# A nanobody against a Pasteurellaceae lytic murein transglycosylase

The site on this lytic murein transglycosylase poses a problem of mixed chemistry. Its helices and loops set nonpolar side chains among arginines, acids and glutamines, so a binder must cover greasy surface without stranding the polar groups beside it. Every structure and verdict on binding here comes from computation, and none from experiment.

Target sequence: MAVSRLLVSILLPFLCSTTAQAFNGFGKDVEQYIQEAAKRYQVSEVMLRGLVKMEDGWYGKVSPTGPIGVGQFTRDTWNWLAQTERGKQLGMRLITPSIQGTRGDPRYHKRTNTFATALLARWHIEQFQQRGISITDENLYMAHNIGLDGFHRAILGRSTAEDIQNMRRNGMKRGMSVKQFIAYQKGRYNSHKSIANFMPVTQKQTEMVWVKPRYEQKAKIGTMSSHQSAVNNSSIIWIEPSDAQMTWVNPTKM

Starting nanobody: QVQLQESGGGLVQPGGSLRLSCAASGDNFDLYSVGWYRQAPGHQRELVAVKNSFGTTRYTESVKGRFTISRDNARKMVYLQMNSLKPEDTAVYYCNAALVQVVSETYRVLDYWGQGTQVTVSS

Backbone model:
């Protein structure tokens, strides 16, 4: 009787037991850039850490046709921001066809890309204020992920076919509504934000707070103030004038 | 943190021009949205013009095309050029600077006001 039955046991594969990926921070350089950029542009470091983690680009992930760098900028978003006065002050360089995706592409510069990510978040904060969109970490991520106008249309229930195509590129699953996609992405963002802030390698510095006295603010507005204290809400509204008069809405009293 | 002082108000005839100035002091002026508001006797304070930190401007409809807001971040100055002035532009004009800021993981508006400068348009 042949004893050829034992060859199968030799073919037992190497089992790679390394499946857990623990988050160990963004690396010394990017960790410092996040702290500096959040302070420079007065954005939440907690929000920015979550955004950078969610974009998954800080370690130099290469996308053949996609966004690049710490904030995963598209060429068009990068070049638009670079042409603003604030982008020029930051030293953002334009991406030309000859350098796009090459080593000369400015999106690979980690410091500039991290600062540009925070600057874009500052832009979104100011736009949300003007448009009456609640300023929350999740909403700031959504504007970064699917664009300010695309996110605004999504909130209004006015998503275009092009908007939905973009949402699919960003993880919208078959059968999801726009509302379901927004809730899904916010949930993912919050999960990544929690991981990014759970065990920081370095001590985080809370932004210094300056609070305007309530009585001073009420006196300047007269007697019609309904402002609340130094606490504030995440909603800020700019009232666009449509006629000769508009009522000032004070989102916060201090 | 930010202190604001207006100047350049005065008496002017209808159709005339004035340029209001607002000197700011304090840190991070370049991140503030800046604006002009006005208040006539017996009326609520109203927005005239705003310019955010990226240069986007907005005007109340009654001044659009006549007034221009500008800023100089290096000198920490805000300006309002007022042309084709009308009697209904008579008011105290206030400079405003506002910043959406992070406080304990929440976003808040900090805003600051000048003392105001009188503009009177009459024959």
């Amino acid at each position: 009787m042949a004893v050829s039955r034992l060859l199968v046991s030799i073919l037992l594969p190497f089992l790679c037991s390394t499946t857990a990926q623990a988050f160990n921070g963004f690396g010394k350089d990017v960790e410092q850039y996040i702290q500096e950029a959040a302070k420079r542009y007065q954005v939440s470091e907690v929000m920015l850490r979550g955004l950078v983690k969610m974009e998954d680009g800080w370690y130099g992930k290469v996308s053949p046709t996609g966004p690049i760098g710490v904030g995963q900028f598209t060429r068009d978003t990068w070049n638009w921001l670079a042409q603003t006065e604030r982008g020029k002050q930051l030293g953002m360089r334009l991406i030309t066809p000859s350098i796009q995706g090459t080593r000369g592409d400015p999106r690979y510069h980690k410091r500039t890309n991290t600062f540009a990510t925070a600057l874009l978040a500052r832009w979104h904060i100011e736009q949300f204020q003007q448009r009456g969109i609640s300023i929350t970490d999740e909403n700031l991520y959504m504007a970064h992920n699917i664009g300010l106008d695309g996110f605004h249309r999504a909130i209004l229930g006015r998503s275009t076919a092009e908007d939905i195509q973009n949402m699919r590129r960003n993880g919208m699953k078959r059968g999801m509504s726009v509302k379901q996609f927004i809730a899904y992405q916010k949930g993912r963002y919050n999960s990544h934000k929690s991981i990014a802030n759970f065990m920081p390698v370095t001590q985080k510095q809370t932004e210094m707070v300056w609070v305007k006295p309530r009585y001073e603010q009420k006196a300047k507005i007269g007697t019609m103030s309904s402002h609340q204290s130094a606490v504030n809400n995440s909603s800020i509204i700019w009232i666009e004038p449509s006629d000769a008069q508009m009522t000032w809405v004070n989102p916060t009293k201090m | 943190q930010v202190q604001l002082q207006e100047s350049g108000g005065g008496l002017v005839q209808p159709g005339g021009s004035l340029r209001l100035s607002c000197a700011a002091s304090g840190d991070n002026f370049d991140l503030y949205s800046v604006g002009w508001y006005r208040q006539a006797p017996g009326h609520q304070r109203e927005l005239v013009a705003v310019k955010n930190s990226f240069g986007t401007t907005r005007y109340t409809e009654s001044v659009k095309g006549r007034f221009t807001i500008s800023r100089d971040n290096a000198r920490k100055m805000v300006y309002l050029q007022m042309n084709s002035l009308k009697p209904e532009d008579t008011a105290v004009y206030y400079c405003n600077a506002a910043l959406v800021q992070v406080v304990s993981e929440t976003y808040r508006v900090l805003d600051y006001w000048g003392q105001g400068t009188q503009v009177t348009v009459s024959s």

Residues are numbered sequentially along each chain, without an antibody numbering scheme. Mutations are always in the nanobody, and each variant is built on and compared with the best design so far.

## The CDR2 and CDR3 surfaces

N52L/R108V is predicted to be strongly damaging. The binder's N52 only grazes target W123, E126, Q127 and Q130, and its R108 has no steady partner. The variant yields no reliable pose, a loss that such sparse contacts do not explain.

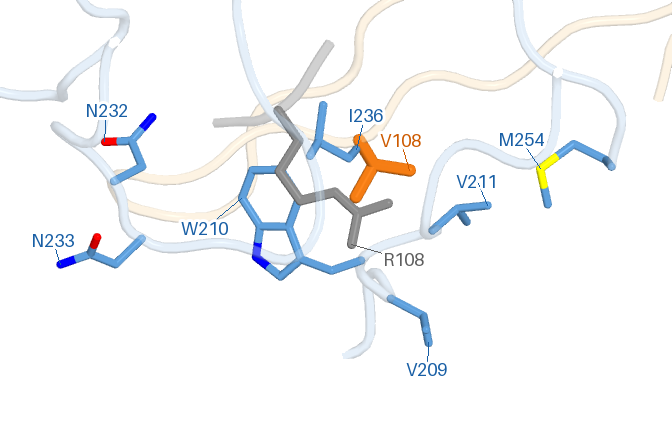
R108V near target V209, W210 and V211, with the old side chain gray, the new one orange and target residues blue. The close-ups each come from a single predicted structure, whose polar contacts are dashed; some don't hold up in repeat predictions, and the text doesn't count them.

R58Y/Q101R ranks far lower, with no dependable placement on the target. In the starting design, R58 brushes target Q130 and Q101 hydrogen-bonds to target Q42. Arginine is longer than glutamine and its side chain only donates hydrogen bonds, so it may fit poorly there, though the tyrosine could also be responsible.

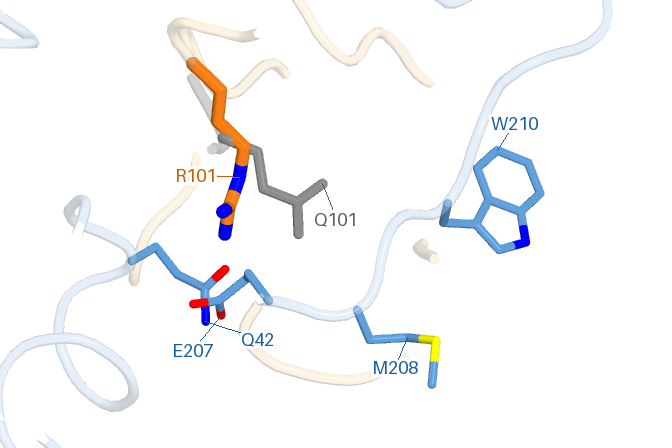
Q101R laid onto the earlier pose, with target Q42, E207, M208 and W210.

For F54I/E105W, the predicted effect is sharply negative. The binder's F54 lies against target T84, R86, L119, R122, W123 and E126, while its E105 skims target V46. The new pose is uncertain. Branched isoleucine may be a poor substitute for a flat ring among tryptophan and arginines, but the added bulk at 105 is not tested separately.

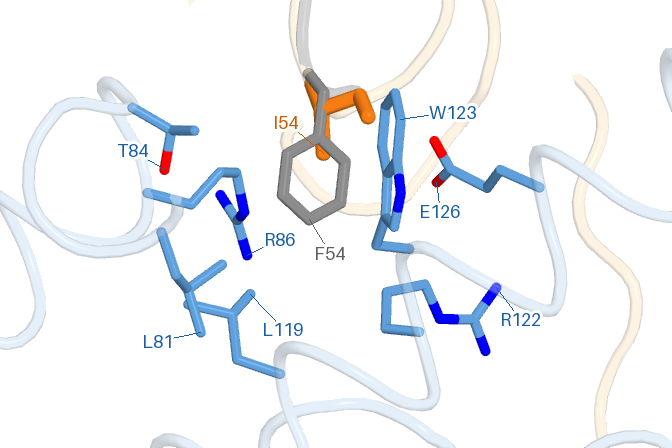
F54I laid onto the earlier pose, among target R86, L119, R122 and W123.

V50A/Q101K is computed to be highly unfavorable, and no trustworthy pose emerges. The binder's V50 has no regular target contact, whereas Q101 supplies the bond to target Q42. Lysine, like arginine, puts a cation in place of that neutral amide, a plausible shared cause. Shrinking V50 could also disturb the nanobody itself.

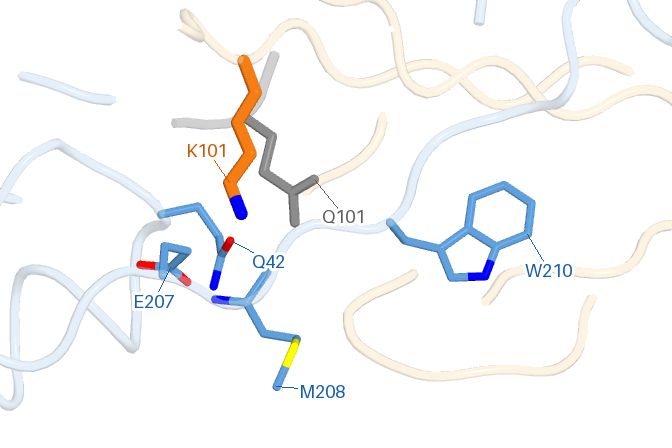
Q101K laid onto the earlier pose, with target Q42, E207, M208 and W210.

## Polar and nonpolar contacts across the loops

L31E/R108F is predicted to be severely deleterious. In CDR1, L31 rests on target Y41 and Q42, while R108 has no lasting contact to lose. A carboxylate is costly to bury where a leucine sat, which may contribute, but the model cannot place this variant with confidence.

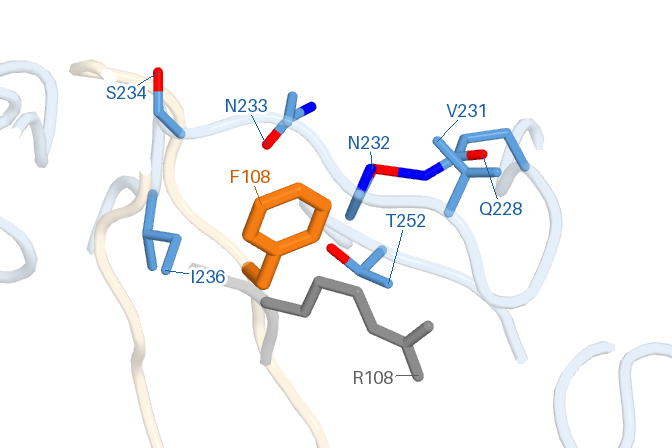
R108F laid onto the earlier pose, near target V231, N232, N233 and I236.

S53Y/V102Q also ranks much lower and lacks a credible pose. The binder's S53 hydrogen-bonds to target E126, and its V102 sits against target V43 and S44. Tyrosine would carry its hydroxyl well beyond serine's position, and glutamine replaces compact hydrocarbon with a flexible polar group. Either could upset the fit.

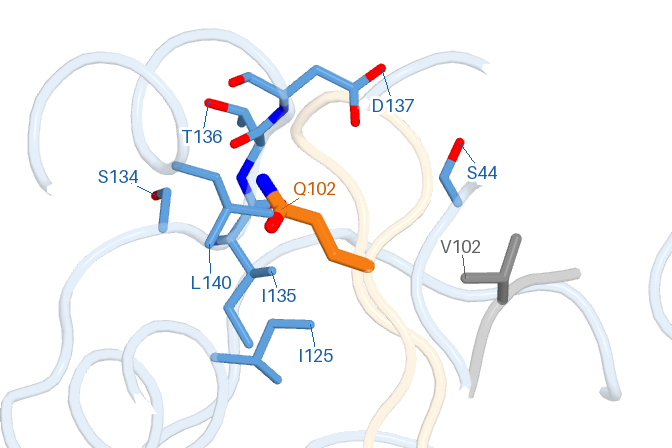
V102Q laid onto the earlier pose, near target S44, I125, I135 and L140.

The predicted effect of Y107K/D111F is strongly negative, leaving the binding geometry unresolved. In CDR3, Y107 covers target I125, I135 and L140, and D111 hydrogen-bonds to target Q217. The pair puts a charge where the partners are nonpolar and a hydrocarbon ring where the partner is polar, so both mutations are suspect.

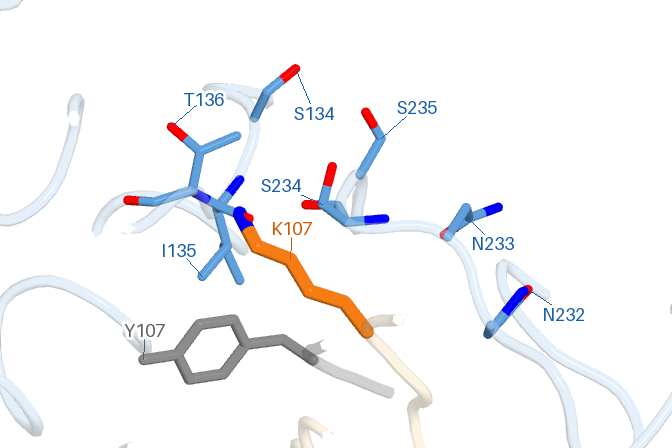
Y107K laid onto the earlier pose, near target S134, I135 and T136.

F54L/T56H is computed to be very unfavorable, again without a reliable pose. Leucine keeps position 54 hydrophobic but gives up the aromatic face presented to target R122 and W123. Histidine enlarges the binder's T56, which only grazes W123. As with isoleucine, loss of the ring is a likely but unisolated cause.

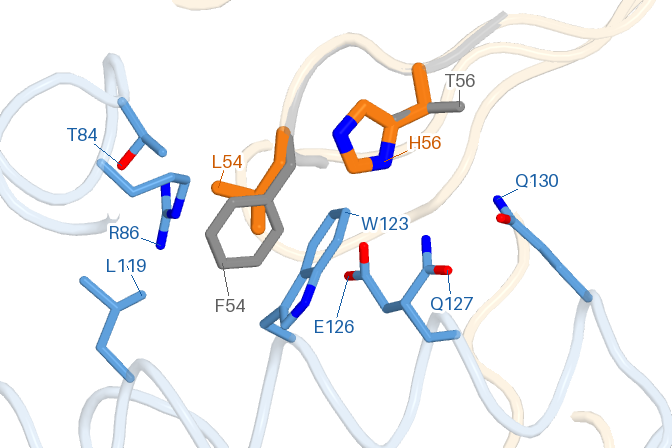
F54L/T56H laid onto the earlier pose, with target R86, L119, W123, E126 and Q130.

D30Y/Y112R is predicted to be heavily damaging. The binder's D30 forms salt bridges with target R40 and R86, while its Y112 has no consistent partner. Neutral tyrosine cannot replace that charge pairing, which may be why no convincing pose is found. The starting sequence remains the best design so far.

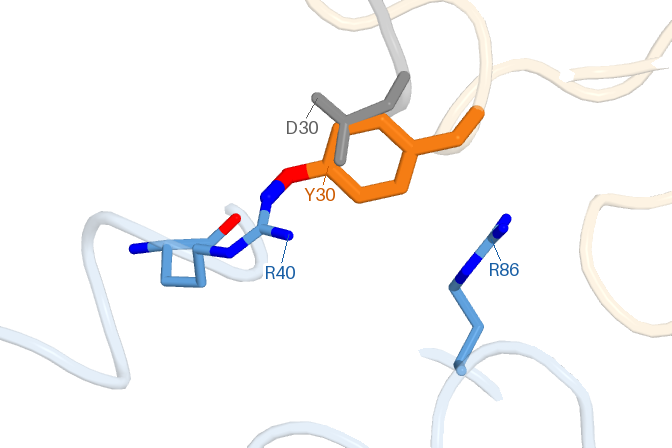
D30Y beside target R40 and R86.

## The rim and the aromatic contacts

R58K/T106E is predicted to be beneficial and becomes the best design so far. The binder's R58 only brushed target Q130 and its T106 had no steady partner; neither replacement makes a steady contact. The pose shifts, but contacts at these positions do not explain the gain. Both mutations are carried forward.

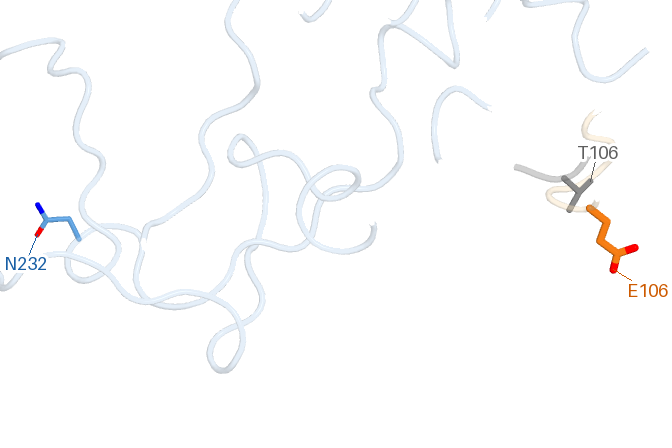
T106E near target N232.

F54M/V100A ranks far below this new design. Methionine at 54 touches target T84, R86 and W123 but loses the ring's contacts with L119, R122 and E126. Alanine at 100 keeps the backbone hydrogen bond to target R122, yet gives up valine's packing against I125, Q129 and I135.

As the pose moves, the binder's Y107 gains contact with target S44 but loses a hydrogen bond to target D137, and Q101 loses its bond to target Q42. Reduced packing in both loops probably loosens the wider interface.

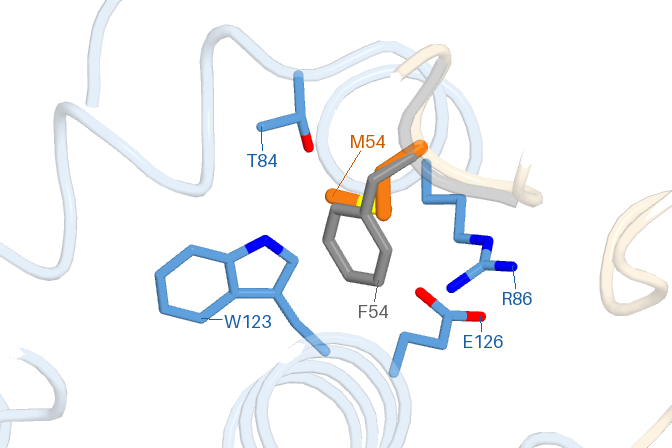
F54M with the old binder laid onto the new pose, among target T84, R86, W123 and E126.

L31G/Y107R is predicted to be strongly deleterious, with no dependable pose. Glycine removes the side chain that meets target Y41 and Q42. Arginine replaces a tyrosine that now lies against target I135, T136 and L140 and hydrogen-bonds to D137. A cation might pair with that aspartate but, like the earlier lysine, seems ill suited to the nonpolar surroundings.

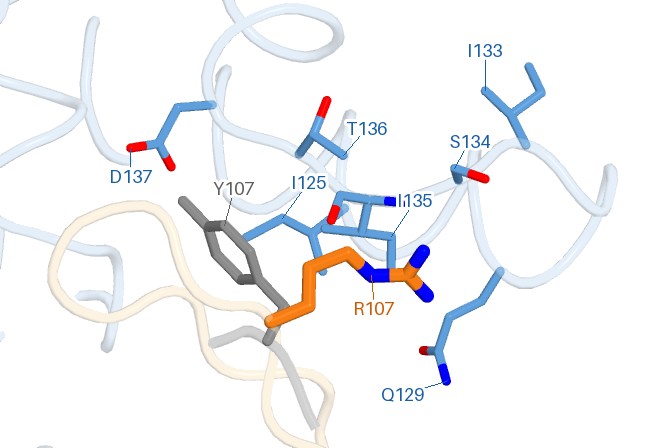
Y107R laid onto the earlier pose, near target I125, I135, T136 and D137.

## The edges of the loops

T56V/A98N is predicted to be advantageous, and both mutations join the best design so far. The binder's T56 only skimmed target Q130, whereas valine nestles against target W123 and W248. A98 had no steady contact, whereas asparagine hydrogen-bonds to target Q129. The pose shifts, and the binder's E105 settles against target V46.

Exchanging a hydroxyl for a methyl suits tryptophan neighbors, and an amide suits glutamine. Both may help, though their shares cannot be separated.

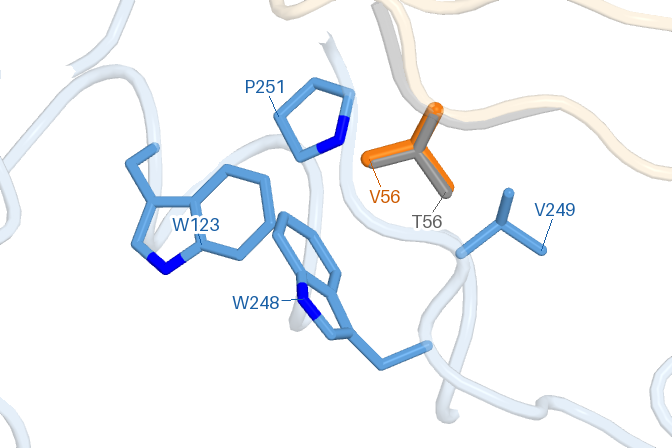
T56V with the old binder laid onto the new pose, near target W123, W248, V249 and P251.

L31F/R108E is computed to be unfavorable and is not kept. Phenylalanine at 31 contacts target R86 in place of leucine's partners, Y41 and Q42. Glutamate at 108, where arginine had no steady contact, only grazes target I221.

In the shifted pose, the binder's Y107 trades target T136 for I125, D30 loses its salt bridge to target R40, and Q101 loses its bond to target Q42. The larger ring may displace CDR1, although the charge reversal could contribute.

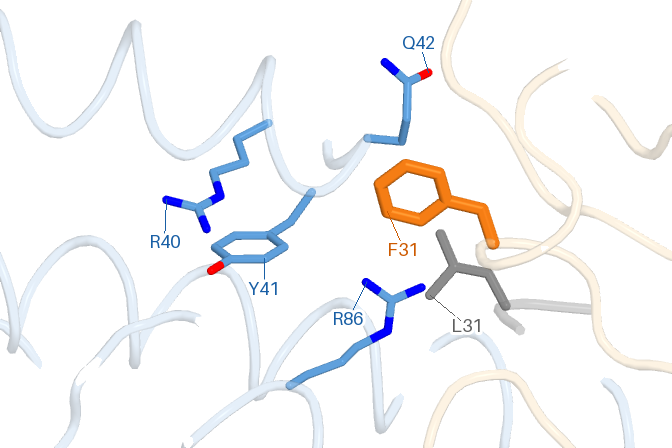
L31F among target R40, Y41, Q42 and R86.

## The whole interface

The best design overall carries T56V/R58K/A98N/T106E and ranks higher than the start, with a moderately confident predicted interface. Here the binder's K58 rests on target M246, framework L47 on P241, and D111 on I239.

Final nanobody: QVQLQESGGGLVQPGGSLRLSCAASGDNFDLYSVGWYRQAPGHQRELVAVKNSFGVTKYTESVKGRFTISRDNARKMVYLQMNSLKPEDTAVYYCNANLVQVVSEEYRVLDYWGQGTQVTVSS

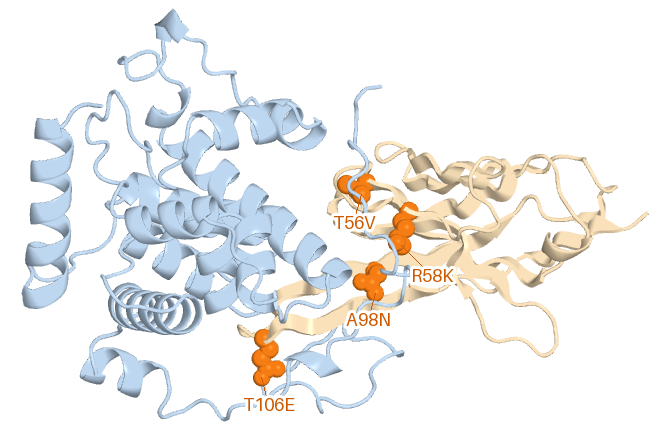
The final complex, with the target pale blue, the binder pale orange and side chains that differ from the start as orange spheres.

The predictions favor phenylalanine at binder position 54 against target R122 and W123, valine at 100 against I125 and I135, tyrosine at 107 between I135, L140 and D137, and leucine at 31 on Y41. Polar support comes from an acid at 30 facing target R40 and R86, serine at 53 facing E126, and glutamine at 101 facing Q42. They also favor a small hydrophobe at 56 beside the target's tryptophans, together with an amide at 98 for Q129.

The predictions argue against nonaromatic replacements at 54, cations at 101 or 107, loss of the acid at 30, and shrinking, charging or enlarging L31. Because every variant pairs two mutations, these preferences for single positions remain inferences.